The starting design is a 66-residue minibinder against ribosome-binding factor A from a Gemmatimonadota bacterium.

Target: MPPNRRTVRLNQLLREELARLIQTEIKDPRVASVTVTRVEATRDMSYADVYVRTLTDEVPVDDAIAGLESAEGFVRRRLVRGLHLRRIPDFRFHADRALEHVQRIESLLDEALGESADDAGD

Starting design: HLSLEEKIERFVEEAREQAKEAAELDPDEVFTLAVNFEDDDGNLYRVYYLYDPEEDEEDVLIFQYN

Modelled complex:
């Protein structure tokens, strides 16, 4: 089921603010090249799933996630409770595998289209 | 002379009024407004107000940066 439009806007705001915190406040070198690609908060704000990738292959994504997990308490303390937000979510960090999925689909399509084009006799 | 909490409360009251006006013109859009504040110690905050007229729900998010 797709998230409602308020949840979509909340996820966008969380992504922007987490990216800023990671870039400017977390000093762990394992997270220096992290990009936040997507955030999905639950409707009750119990959890926020944070999807990340690294800008280079120099740092394994699992090491980047370990660095983010060690900083999770710091991230939660930077989200100050507002008037109507009753809880600070627990953040869960995941590798964003969507690029790998897209690249695999493109490879499979290139193979299929190349075979079909060959059959059509160019 | 206004505390950070008082500044945030004033922002939320103003944002709520703007959200009511926006909902009358376009009840299909989520209203969003943001402001930056600094406290007396130099800490920086960004405050977001969101309102969804379809669900009649609001949220206030406050982020501290330093």
């Amino acid at each position: 089921m797709p998230p409602n439009r308020r949840t979509v806007r909340l996820n966008q705001l969380l992504r922007e603010e987490l990216a800023r915190l990671i870039q400017t406040e977390i000093k762990d070198p394992r997270v220096a090249s992290v990009t936040v690609t997507r955030v999905e908060a639950t409707r009750d704000m119990s959890y926020a799933d944070v999807y990340v990738r690294t800008l280079t292959d120099e740092v394994p994504v699992d090491d980047a996630i370990a660095g983010l997990e060690s900083a999770e308490g710091f991230v939660r303390r930077r989200l100050v409770r507002g008037l109507h937000l009753r809880r600070i979510p627990d953040f869960r960090f995941h590798a964003d595998r969507a690029l790998e999925h897209v690249q695999r689909i493109e490879s499979l399509l290139d193979e299929a289209l190349g075979e079909s084009a060959d059959d059509a006799g160019d | 002379h206004l505390s950070l909490e008082e500044k945030i409360e004033r922002f939320v009251e103003e944002a709520r009024e703007q959200a009511k006006e926006a909902a009358e013109l376009d009840p299909d859009e989520v209203f969003t407004l943001a402001v930056n504040f600094e406290d007396d110690d130099g800490n920086l905050y960004r405050v977001y107000y969101l309102y969804d007229p379809e669900e009649d729900e609001e949220d206030v998010l406050i982020f501290q940066y330093n």

The binder lays its sheet across the target's helices. Binder L50, Y48, L61 and F63 cover target L10, L13 and L14, while binder D52, E54, E55, E57 and D59 pair with target R5 and R6. Along the edge of strand 3, binder I62 and Q64 make backbone hydrogen bonds with target V80 and R78. All structures and binding effects here are computed predictions, not measurements. Each step is compared with the parent sequence, the best design up to that point.

## Step 1: Q64H

Binder Q64, in strand 3, bonds to target R78 through the backbone. Following Q64H, the complex shows essentially unchanged predicted binding, and the parent stays. Histidine keeps that bond, which needs no particular side chain, and adds packing on target V80 to no evident benefit.

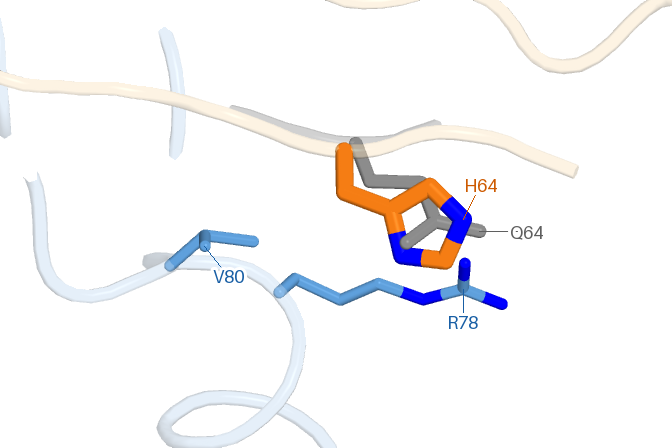
Q64H beside target R78 and V80, with the old side chain gray, the new one orange and target residues blue. Dashes in these pictures mark polar contacts in a single prediction; some don't hold up in repeat predictions, and the text doesn't count them.

## Step 2: R46K/N66E

Binder R46, in strand 2, forms a salt bridge with target E17, and terminal N66 has a backbone hydrogen bond to target R78. In this variant, the modelled hold is about the same, so neither change is kept. E66 retains its bond while K46 only grazes E17, suggesting the bridge is dispensable.

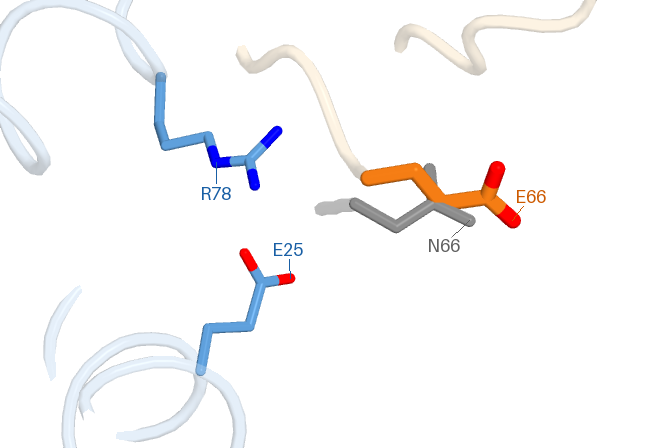
N66E with target E25 and R78.

## Step 3: I62V

Binder I62 packs against target V80 and pairs with its backbone. The variant shows no real change in predicted affinity and is set aside. Valine, also a β-branched strand former, keeps the pairing, extends it to target R81 and packs there instead.

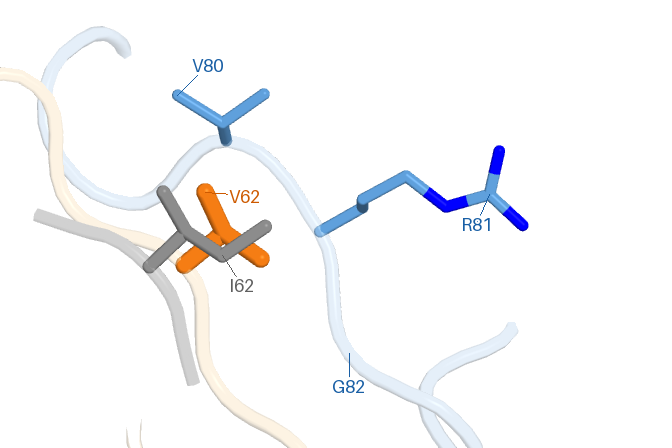
I62V with target V80, R81 and G82.

## Step 4: Y65L

Binder Y65, in the tail, rests on target R20 and has a backbone hydrogen bond to target R78. Y65L is predicted to outperform the parent sequence and replaces it. Leucine only brushes target E17, R20, E25 and R78, so new contacts do not explain the gain. A bulky ring may fit this charged rim poorly.

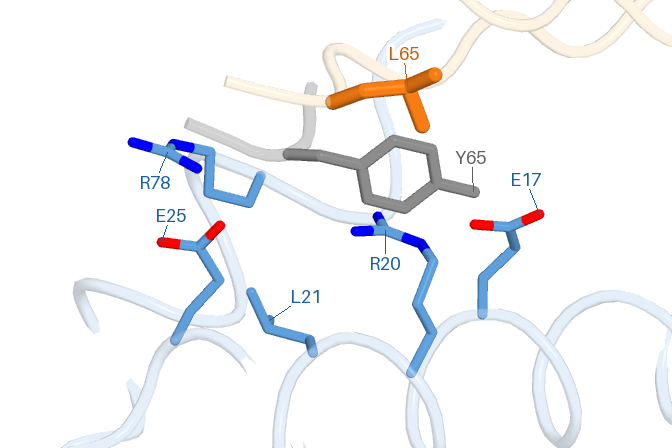
Y65L among target E17, R20, L21, E25 and R78.

## Step 5: V30A/E54Q/L61Q

Binder loop residue V30 packs on target R5 and R9, loop residue E54 pairs with R5, and strand residue L61 contacts target L10 and L85. Following these changes, predicted binding is severely impaired, and they are dropped. No reliable pose emerges. Putting polar glutamine against leucines is a plausible cause, though its effect is not isolated.

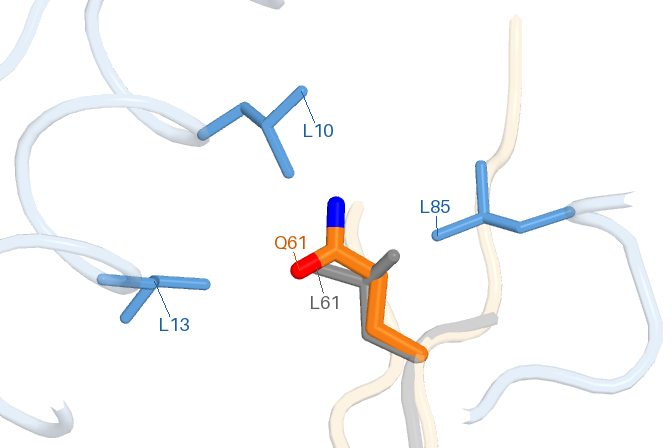
L61Q, laid onto the earlier design's pose, with target L10, L13 and L85.

## Step 6: D52Q/L65I

Binder D52, in strand 2, forms a salt bridge with target R5 and packs on R6, while binder L65 skims the rim. In this variant, the predicted hold is weaker, and the parent remains. The binding pose is uncertain. Losing the charge opposite R5 may be responsible, but so may the branching at 65.

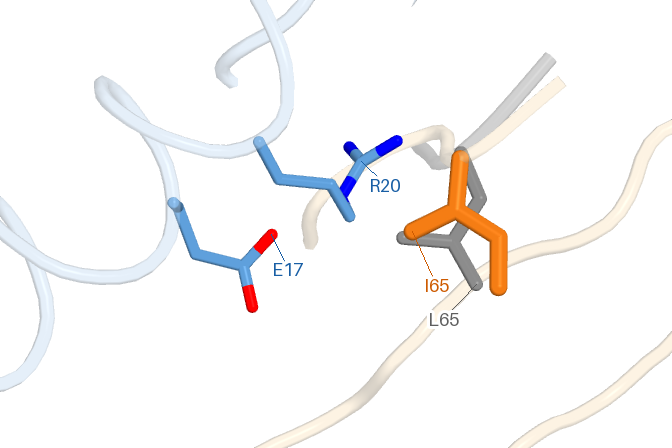
L65I with target E17 and R20.

## Step 7: Q64E

In the current parent, binder Q64 lies only loosely against target R20, R78 and R81. Q64E gives a computed loss in affinity and is discarded. Glutamate packs on R78 and bonds to its backbone but forms no salt bridge, and binder I62 loses touch with target G82. These contacts leave the loss largely unexplained.

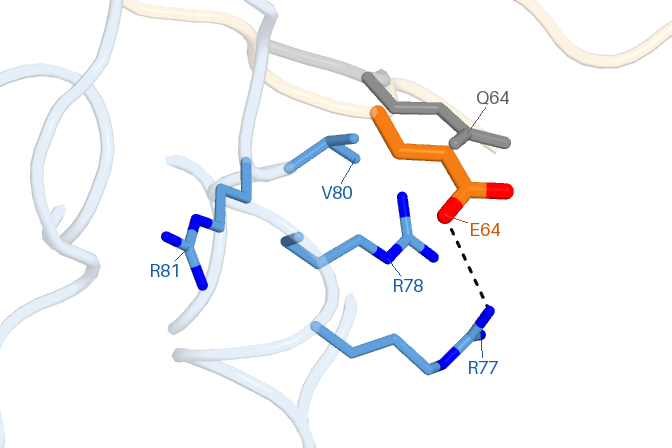
Q64E with target R77, R78, V80 and R81.

## Step 8: L50I

Binder L50, in strand 2, packs on target R9 and L13. Set against the parent sequence, L50I comes out ahead in the prediction and is carried forward. Isoleucine also reaches target L10, and binder D52 gains packing on target R5, though binder V60 leaves target H84. β-branching probably suits both the strand and this hydrophobic patch.

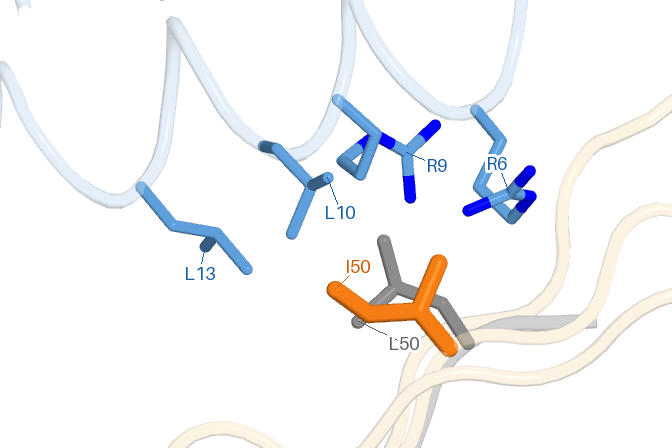
L50I against target R6, R9, L10 and L13.

## Step 9: A34E/E54Q/I62V

Binder A34, in strand 1, has no lasting target contact, E54 forms a salt bridge with target R5, and I62 pairs with target V80. Following these changes, predicted binding improves, and all three are kept. E34 stays clear of the target, Q54 hydrogen-bonds to R5, and V62 preserves the pairing. I62V alone was neutral earlier, and no single change can be credited.

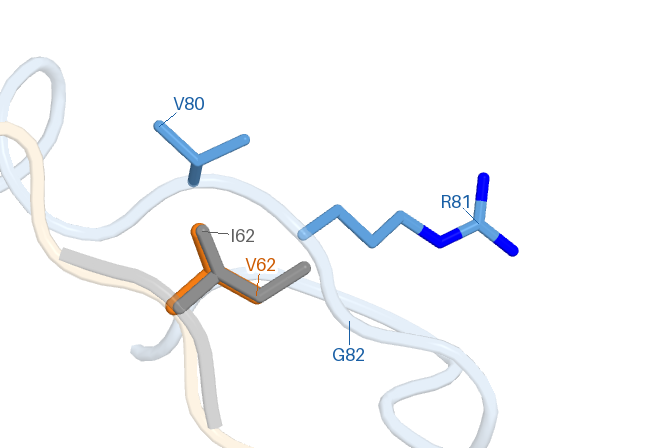
I62V with target V80, R81 and G82.

## Step 10: T32Y/E57Y

Binder T32, in strand 1, hydrogen-bonds to target R9, and E57, in strand 3, packs on target R6. In this variant, the modelled hold is far weaker, and the pair is rejected. The complex has no dependable pose. Large rings may crowd these arginines, and the binder also gives up a negative charge.

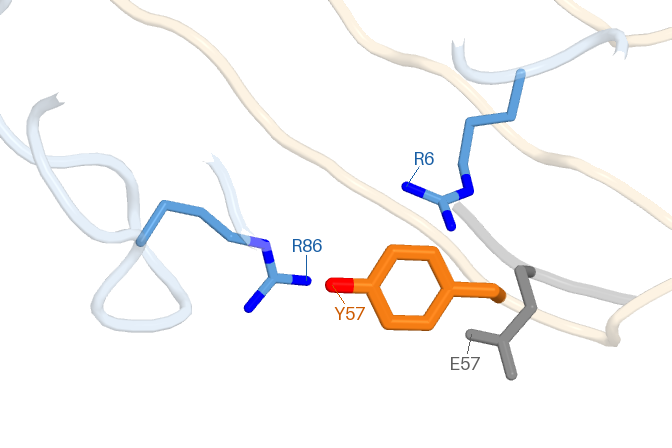
E57Y with target R6 and R86.

## Step 11: R16E

Binder R16, in the helix, makes only glancing contact with target L83 and H84. R16E brings a large predicted loss in affinity and is not kept. Glutamate has no steady target contact, and small gains elsewhere do not account for the result. The charge reversal might unsettle the binder's already acidic helix.

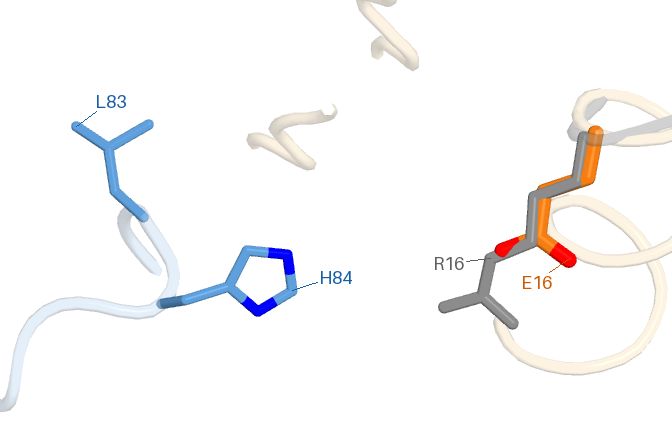
R16E near target L83 and H84.

## Step 12: E55D

Binder loop residue E55 hydrogen-bonds to target N4 and forms salt bridges with target R6 and R43. E55D roughly matches the parent sequence in the prediction, so E55 stays. The shorter aspartate keeps only the R6 bridge, which suggests the other links add little.

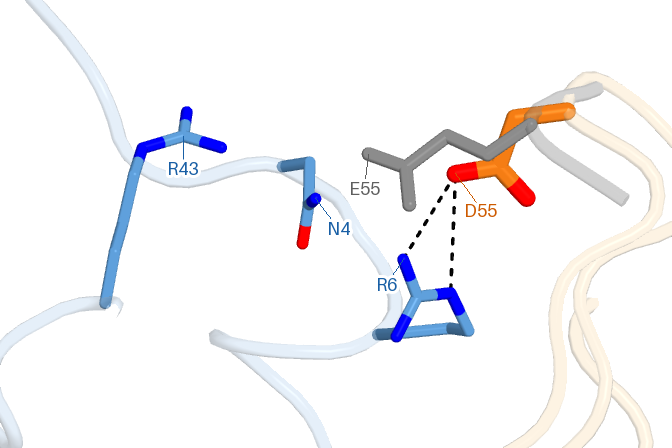
E55D with target N4, R6 and R43.

## Step 13: Q54K

Binder Q54 packs on target R5 and hydrogen-bonds to it. Following Q54K, predicted binding is impaired, and the change is dropped. Lysine puts a positive charge beside R5, and binder E55 loses its bridge to target R6. Repulsion likely outweighs the new backbone bonds along strand 3.

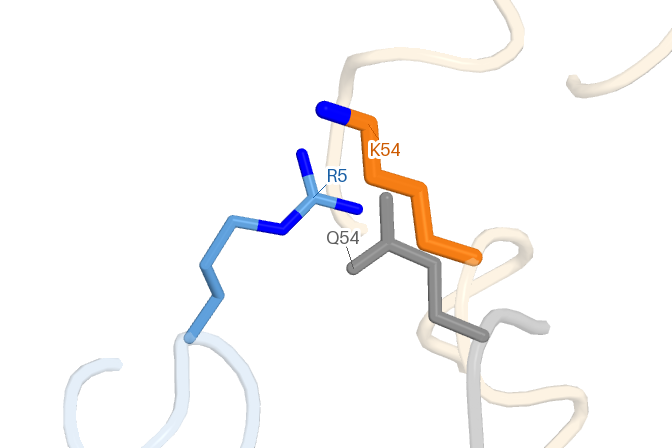
Q54K beside target R5.

## Step 14: F11V/D26N

Neither binder F11, in the helix, nor D26, in a loop, makes steady contact with the target. In this variant, the predicted hold is stronger, and it becomes the parent. Both new residues also stay off the interface, while binder L61 shifts from target L13 to L14. Any benefit is presumably indirect, through the binder's fold.

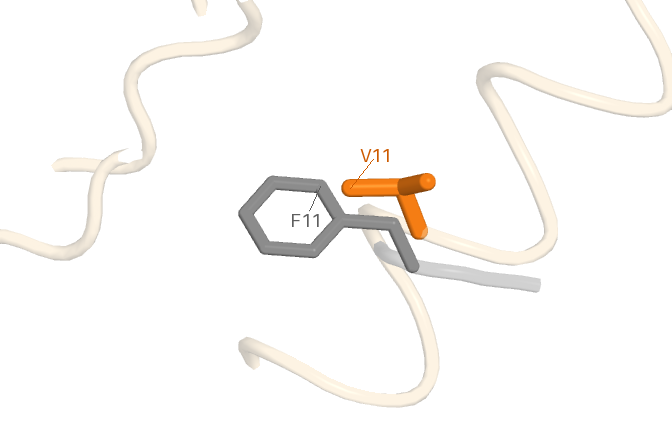
F11V, with no target residue close enough to draw.

## Step 15: L33I

Binder L33, in strand 1, has no regular contact with the target. L33I yields a computed gain in affinity and is adopted. Isoleucine makes none either, and the bridge from binder R46 to target E17 disappears. The contacts offer no explanation, but isoleucine's preference for strands may steady the sheet.

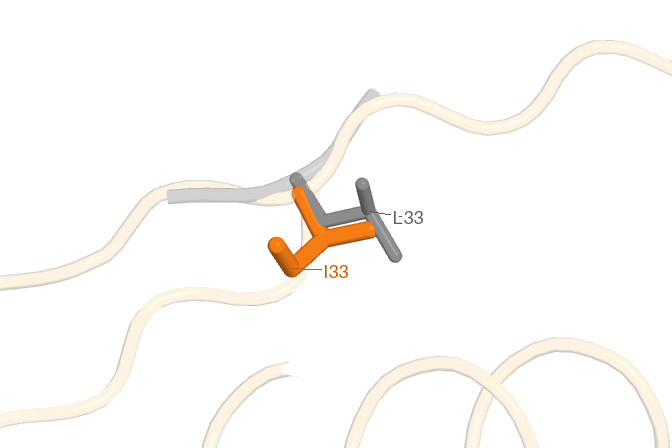
L33I, with no target residue within drawing range.

## Step 16: I8P/L65F

Binder I8, in the helix, lightly touches target V80 and H84, and L65 now has a backbone hydrogen bond to target R78. The pair is predicted to fall far short of the parent sequence and is rejected. P8 grazes target L83, F65 packs on R78, and binder F63 loses target L14. Proline probably disrupts the helix, although a ring at 65 may also cost something.

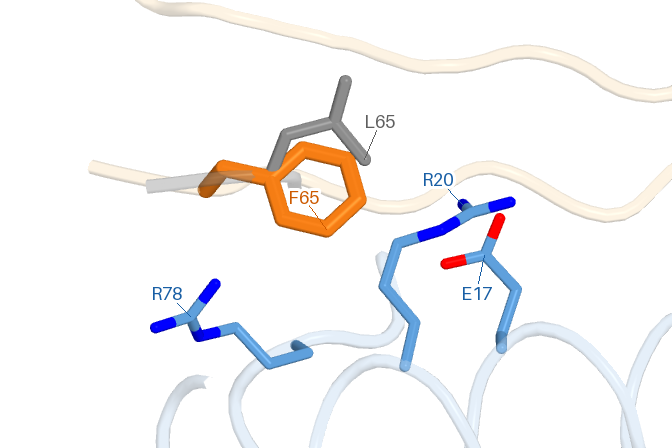
L65F with target E17, R20 and R78.

## Step 17: D59E/Q64W

In strand 3, binder D59 forms a salt bridge with target R6, and Q64 pairs with the backbone of target R78. Following these changes, predicted binding is about the same, and the parent stands. Both interactions survive, and the added packing of E59 on target L10 and W64 on R78 brings no clear advantage.

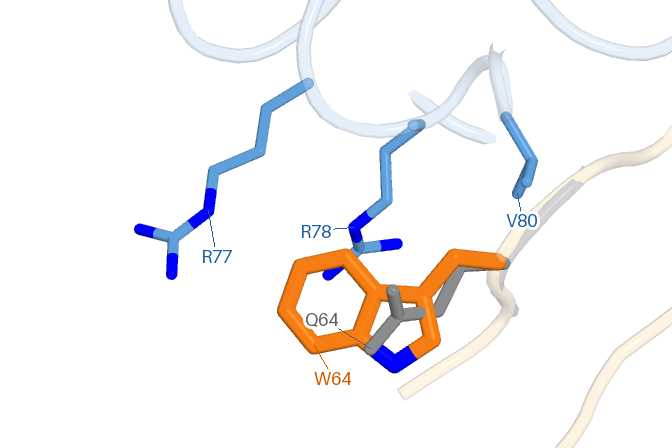
Q64W with target R77, R78 and V80.

## What the predictions favor

The best design carries F11V/D26N/L33I/A34E/L50I/E54Q/I62V/Y65L. It has a confidently modelled interface and is predicted to bind far better than the start.

Final design: HLSLEEKIERVVEEAREQAKEAAELNPDEVFTIEVNFEDDDGNLYRVYYIYDPQEDEEDVLVFQLN

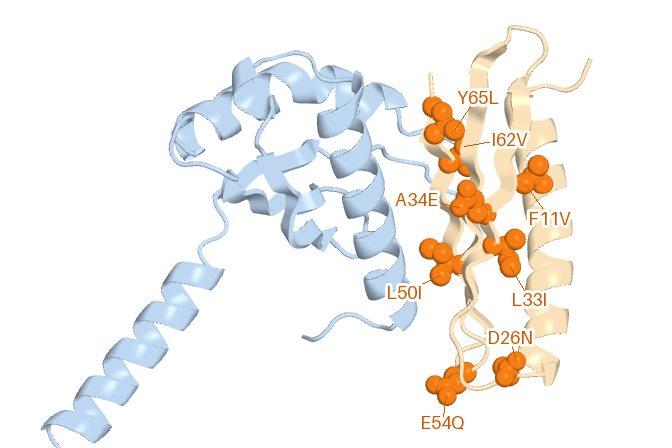
The final complex, with the target pale blue, the binder pale orange and changed side chains as orange spheres.

The predictions favor a hydrophobic sheet face over target L10, L13 and L14, supplied by binder Y48, I50, L61 and F63, with isoleucine preferred to leucine at 50. Around target R5, R6 and R9, they favor acidic or polar partners: binder D52, E55, E57 and D59, with T32 and Q54 providing hydrogen bonds. Binder 62 and 64 pair with the backbone of target V80 and R78, where extra side-chain packing adds little. Leucine is preferred to tyrosine at binder 65, and changes off the interface, such as L33I, can also help.

In the binder, the predictions argue against lysine at 54 and glutamate at 16 or 64. On the weaker evidence of combined changes, they also discourage a polar residue at 61, loss of the acid at 52, large rings at 32 and 57, and proline in the helix.